The target is the toxin Doc: MIYLTLDELVHVAERTLGGKVEVRDYGLLEAAVARPRASVFGGDAYPDLKAKTAALLHSLARNHALVDGNKRLALAATIAFLGVNGRRLTFSNDEAYDFIIAVATGDLDDVAAIAARIRDSIEPR

The starting nanobody, numbered sequentially along its chain: EVQLVESGGGLVQPGGSLRLSCAASGFTFSFYAMAWYRQAPGKGRELVAGITDVGVTYYADSVKGRFTISRDNAKNTLYLQMNSLRPEDTAVYYCAAAGYQLGSSGSWRTYWGQGTLVTVSS

Modelled complex:
Amino acid sequence: MIYLTLDELVHVAERTLGGKVEVRDYGLLEAAVARPRASVFGGDAYPDLKAKTAALLHSLARNHALVDGNKRLALAATIAFLGVNGRRLTFSNDEAYDFIIAVATGDLDDVAAIAARIRDSIEPR
Amino acid sequence: EVQLVESGGGLVQPGGSLRLSCAASGFTFSFYAMAWYRQAPGKGRELVAGITDVGVTYYADSVKGRFTISRDNAKNTLYLQMNSLRPEDTAVYYCAAAGYQLGSSGSWRTYWGQGTLVTVSS
């Protein structure tokens, strides 16, 4: 399992937003990249790639770490995290948009629901 | 206010079964990892079983194959099915919940129930 670092997440943001990254709170970005490796009750909170990706996405889409572009970062970071772990999303552009909106608004509310949707939409790259 | 209320404890003979429930309120249940802990007389509290917010389960070696943890997010309830009970399973069983705190430093906040007594005795 290869995890994104804070520096790598910031680089993803810079590439995604065309260099106009306004970070409201770097601590929230750091919390988001740390979440996939979190432990709870002595066990791995997110034990597989789909759960780890869902946790990262859930944090980035909802914690408002950037002034603008949080949804675009959330999608780009998801793609980057899956990609460094040998997977890619199979979504069309419209499906990816709808997915990110659903996560951001809470229509896909919890990590388990997000992970199930990711499981159905990833393939080896 | 967060509340975890355990029920289903009681006296049972060795080889018997019990099902524990933990009713949760005061938080978004589906965001929380859940666990059962137990504390036997004169012993420390030990993890029995856990279930993450994504539904992945884990068990103490002493209970594997006999106990099953499950959750029903629609009912905000955690369960522990205990089969093939042994005298050494006698303990107070506690429900625990830990939730990831969005918008903070990324810490998990943990809550505990009051416990329900399980006695396995002939």

Every structure and binding outcome here is predicted by computer rather than measured.

Problem: With the starting nanobody as the template, what does Tyr100Asp+Ser104Gly in CDR3 do?

Solution: Predicted affinity falls sharply, and the binder cannot be placed reliably. In the template, Tyr100 rests against target Arg35, while Ser104 skims target Leu28 and Ala31. Losing the ring may cost more than a charge complementary to arginine can repay.

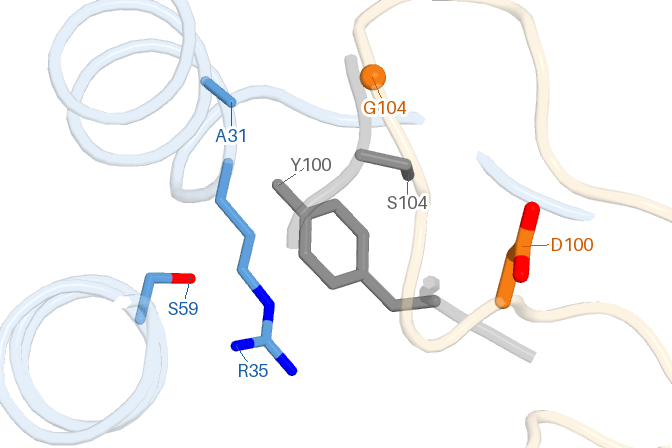
Tyr100Asp+Ser104Gly on the template's pose near target Ala31, Arg35 and Ser59, with old side chains gray, new ones orange and target residues blue. Here and below, any dashes link polar atoms that lie close in one sampled model; the text counts only contacts that most of the models share.

Problem: How does Phe31Thr+Gly106Leu, in CDR1 and CDR3, fare?

Solution: This design is expected to be a weaker binder. Phe31 lies against target His58, Asp109 and Asp110, whereas the smaller threonine makes only glancing contacts. Leu106 reaches target Glu30 and binder Asp53 gains a salt bridge to target Arg35, apparently without making up the loss.

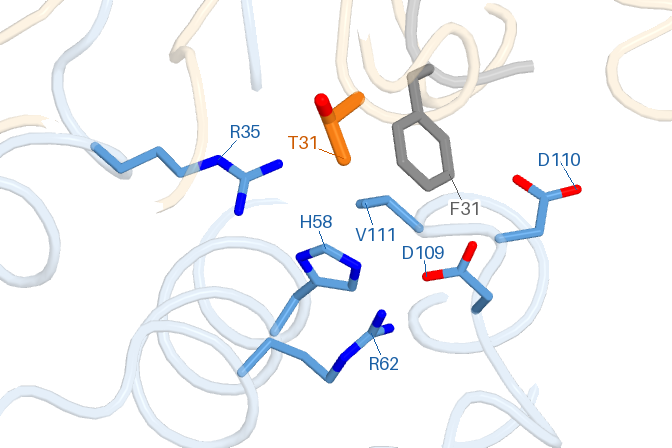
Phe31Thr with target Arg35, His58, Asp109 and Asp110.

Problem: What follows from Tyr58Leu+Tyr100Pro, in CDR2 and CDR3?

Solution: Predicted affinity drops steeply, leaving no trustworthy pose. Leucine cannot make Tyr58's hydrogen bond to the target's Val40 backbone, and proline removes the aromatic ring beside target Arg35. Either could be responsible.

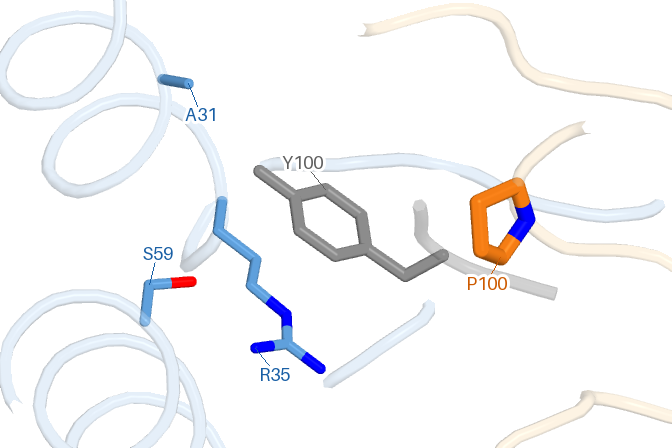
Tyr100Pro on the template's pose near target Ala31, Arg35 and Ser59.

Problem: What about Gly103Asp alone, in CDR3?

Solution: A far weaker binder is expected, with no dependable placement. The glycine grazes target Leu28 and Asn63, and a carboxylate may be poorly accommodated so near the leucine.

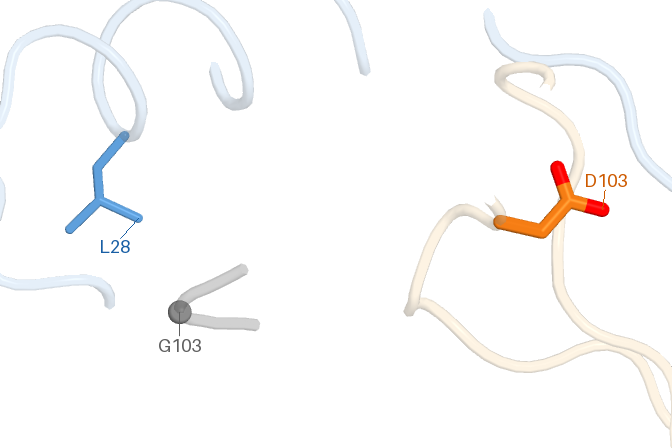
Gly103Asp on the template's pose near target Leu28.

Problem: How does Ser30Arg+Tyr58Arg, in CDR1 and CDR2, compare?

Solution: Predicted affinity is about level, so the template stays. Arg30 loses serine's hydrogen bond to target Asp110 and forms no salt bridge in return. At binder position 58, the hydrogen bond shifts from the backbone of target Val40 to that of Gly42, perhaps a fair exchange.

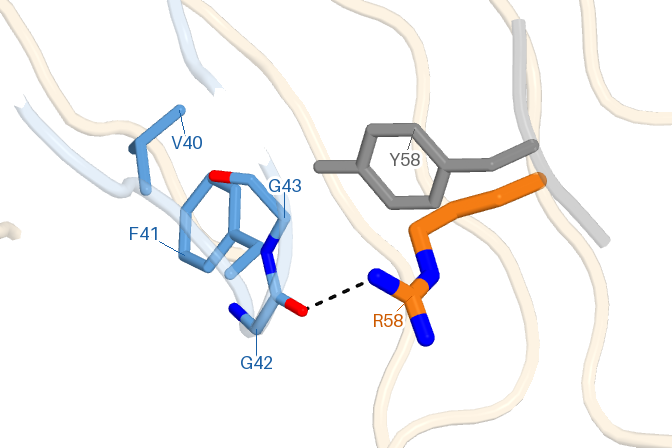
Tyr58Arg with target Val40, Phe41, Gly42 and Gly43.

Problem: What comes of Met34Gln+Gly106Arg, in CDR1 and CDR3?

Solution: Expected binding hardly moves. Residue 34 only brushes target Phe41 in either form, and Arg106 finds no lasting partner. New hydrogen bonds elsewhere, to target Tyr46 and Asn63, bring no evident benefit.

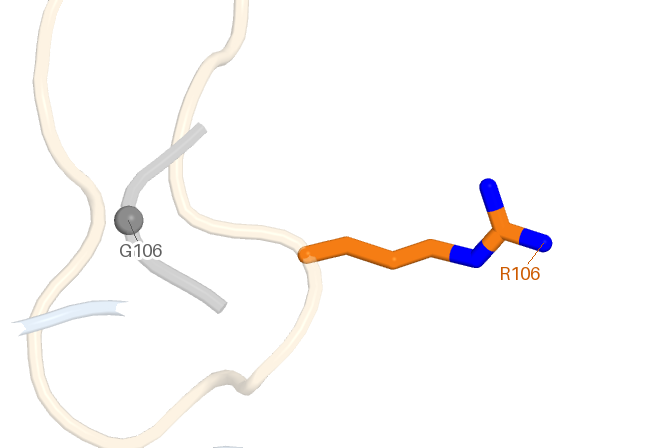
Gly106Arg, with the template laid onto the new pose.

Problem: Where does Ala97Leu+Ser105Val, in CDR3, lead?

Solution: Predicted affinity falls a long way, and no convincing complex emerges. Ala97 and Ser105 have only marginal contact with target Phe41 and Ala31, respectively, so lost contacts explain little. The added bulk might distort the loop.

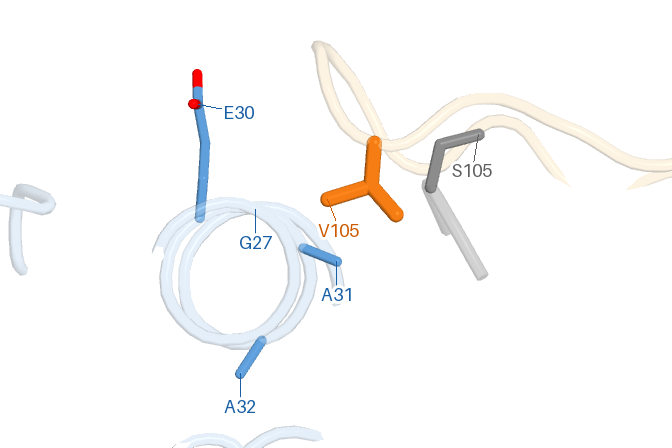
Ser105Val on the template's pose near target Gly27, Glu30, Ala31 and Ala32.

Problem: What does Phe31Thr do by itself?

Solution: It is expected to give a much weaker binder. The ring's packing against target His58, Asp109 and Asp110 dwindles to a light touch on Asp109. This template appears to depend on the larger side chain.

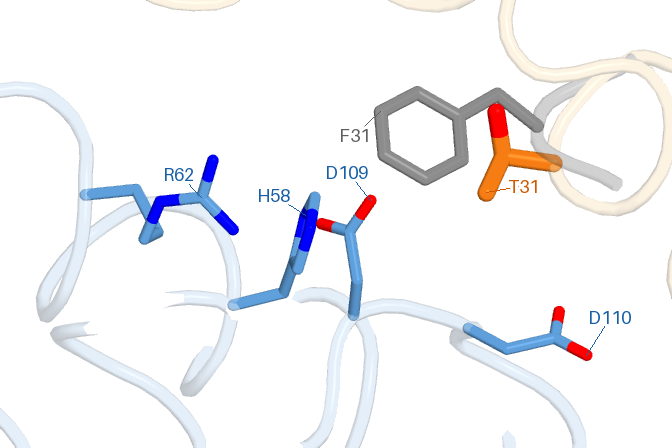
Phe31Thr with target His58, Arg62, Asp109 and Asp110.

Problem: And Ser30Asn+Tyr100Ala, in CDR1 and CDR3?

Solution: Predicted affinity falls. Asn30 gives up the hydrogen bond to target Asp110, and Ala100 scarcely reaches target Arg35. Binder Tyr37 and Ala96 also slip off target Phe41, so the cost may be spread across the interface.

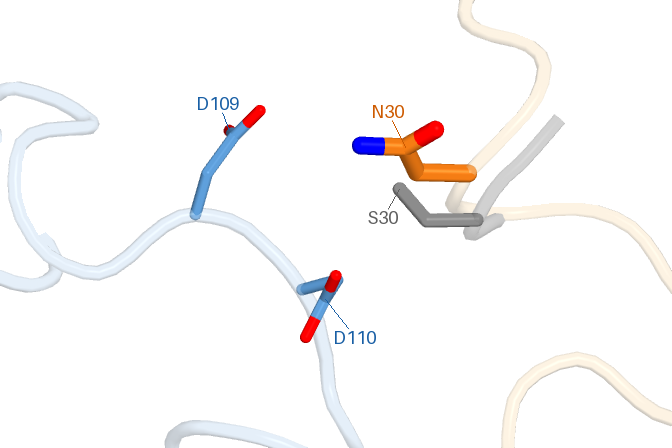
Ser30Asn with target Asp109 and Asp110.

Problem: What is the effect of Met34Ser, in CDR1?

Solution: The design is expected to bind much as the template does, and is set aside. Serine, like methionine, only skims target Phe41, suggesting that this side chain contributes little to the interface.

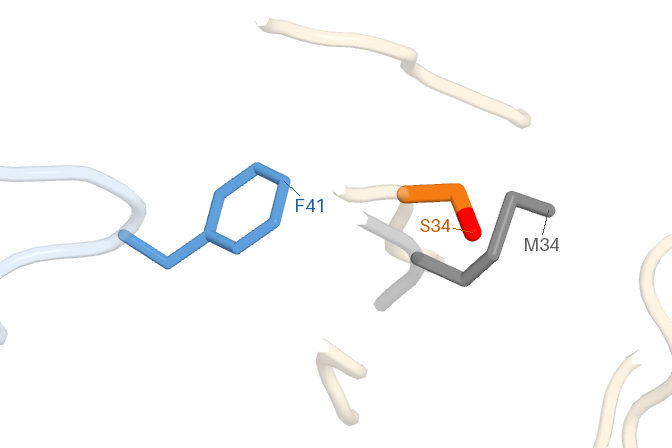
Met34Ser with target Phe41.

Problem: How does Phe31Tyr+Gly99Lys, in CDR1 and CDR3, fare?

Solution: Predicted affinity rises, and this design becomes the template. Tyr31 keeps a ring against target Asp109 and Asp110, though no longer against His58. Lys99, like the glycine, has no stable target contact, but the backbone of binder Gly103 gains a hydrogen bond to target Asn63. Replacing a flexible glycine may steady CDR3, although neither mutation is tested alone.

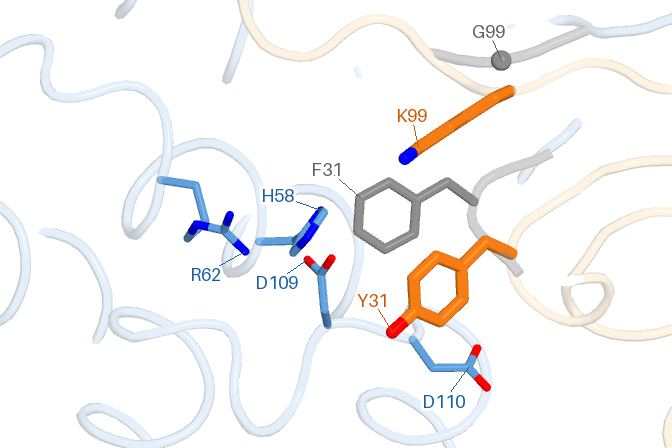
Phe31Tyr+Gly99Lys with target His58, Arg62, Asp109 and Asp110.

Problem: What does Tyr31Thr+Gly103Ser do to this template?

Solution: A stronger binder is expected, and both mutations are carried forward. Thr31 retains contact with target Asp110, while Ser103 loses the backbone hydrogen bond to target Asn63. Binder Leu102, Ser104 and Trp108 gain packing against target Ser59, Gly27 and Tyr46, respectively. Since threonine at 31 is costly in the starting design, its effect probably depends on context, perhaps a CDR3 resettled by Lys99 and Ser103.

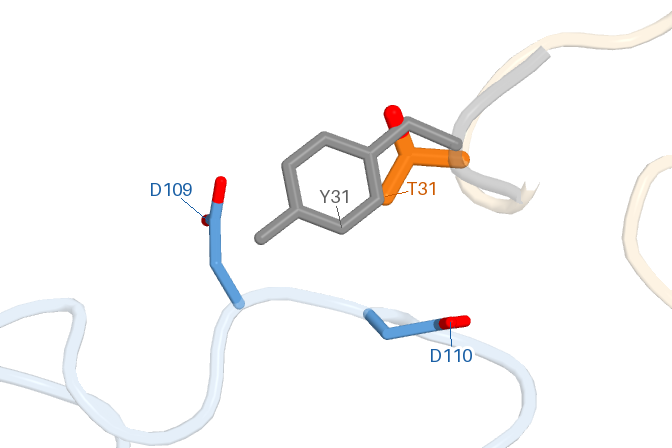
Tyr31Thr with target Asp109 and Asp110.

Problem: What follows from Ala33Ser+Ala97Val, in CDR1 and CDR3?

Solution: This pair is expected to weaken binding. Ala33 nestles against target Val40 and Phe41, whereas serine keeps only Phe41, and residue 97 remains peripheral. Binder Trp108 also loses its hydrogen bond to the target's Ser39 backbone. A hydroxyl may suit this nonpolar patch poorly, or valine may disturb the loop's base.

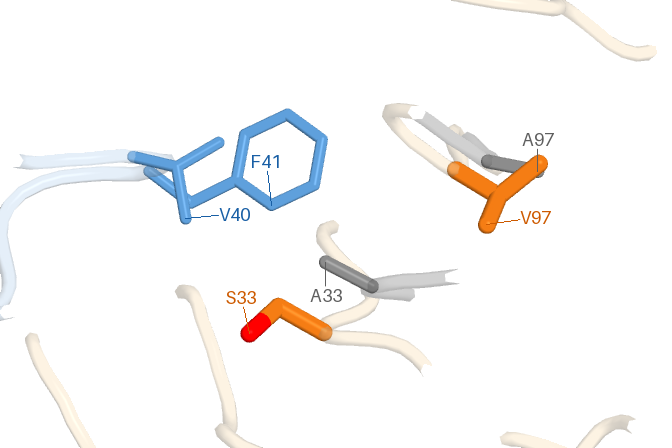
Ala33Ser+Ala97Val with target Val40 and Phe41.

Problem: How does Ser103Met+Ser104Thr, in CDR3, compare?

Solution: Predicted affinity declines. Ser103 grazes target Leu28 and Ala31, while methionine reaches target Asn63 and His64. Thr104 loses serine's fit against target Gly27, which may outweigh those new contacts.

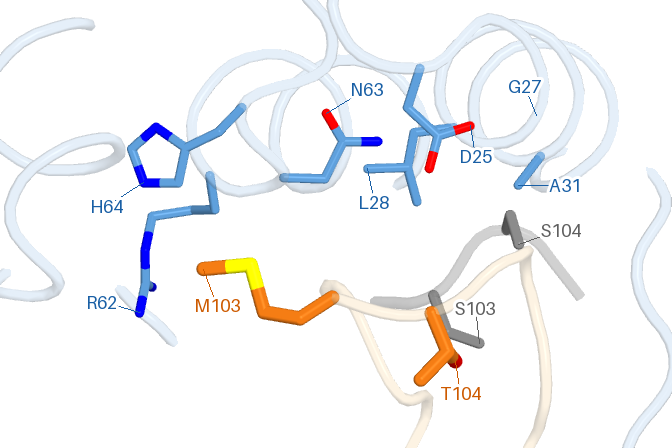
Ser103Met+Ser104Thr with target Gly27, Leu28, Asn63 and His64.

Problem: What about Val56Ala, in CDR2?

Solution: The design is expected to be a stronger binder and becomes the template. Alanine still meets target Pro47, and binder Val54 gains contact with target Val111. The smaller side chain may let CDR2 settle closer.

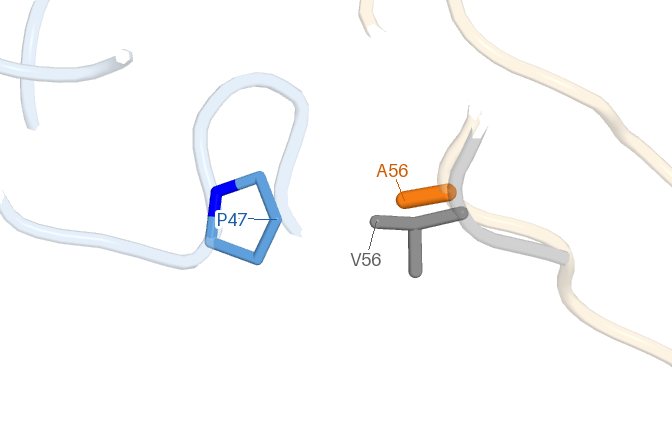
Val56Ala with target Pro47.

The best design overall carries Phe31Thr+Val56Ala+Gly99Lys+Gly103Ser, with a confidently modelled interface and far higher predicted affinity than the start: EVQLVESGGGLVQPGGSLRLSCAASGFTFSTYAMAWYRQAPGKGRELVAGITDVGATYYADSVKGRFTISRDNAKNTLYLQMNSLRPEDTAVYYCAAAKYQLSSSGSWRTYWGQGTLVTVSS

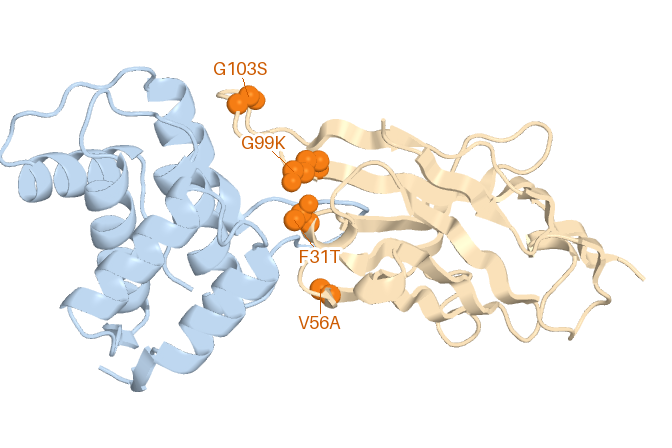
The final complex, with the target pale blue, the binder pale orange and side chains that differ from the start as orange spheres.

What does Doc want from a binder? The predictions favor surrounding target Phe41 with small alanines at binder positions 33, 35, 96 and 98, together with Tyr37, Leu47 and Thr110. In CDR3, they favor aromatic Tyr100 against target Arg35, Leu102 against target His58 and Ser59, small serines at 103 and 104, and Trp108 across target Val40, Ala45 and Tyr46. CDR2 supplies compact, nonpolar Val54 and Ala56, plus a hydrogen bond from Tyr58 to the target backbone. In CDR1, Ser30 and Thr31 meet target Asp110.

The predictions argue against aspartate at binder position 103, and against threonine at 31 without the accompanying CDR3 mutations. More tentatively, because the evidence comes from paired mutations, they disfavor replacing Tyr100, enlarging Ala97 or making Ala33 polar.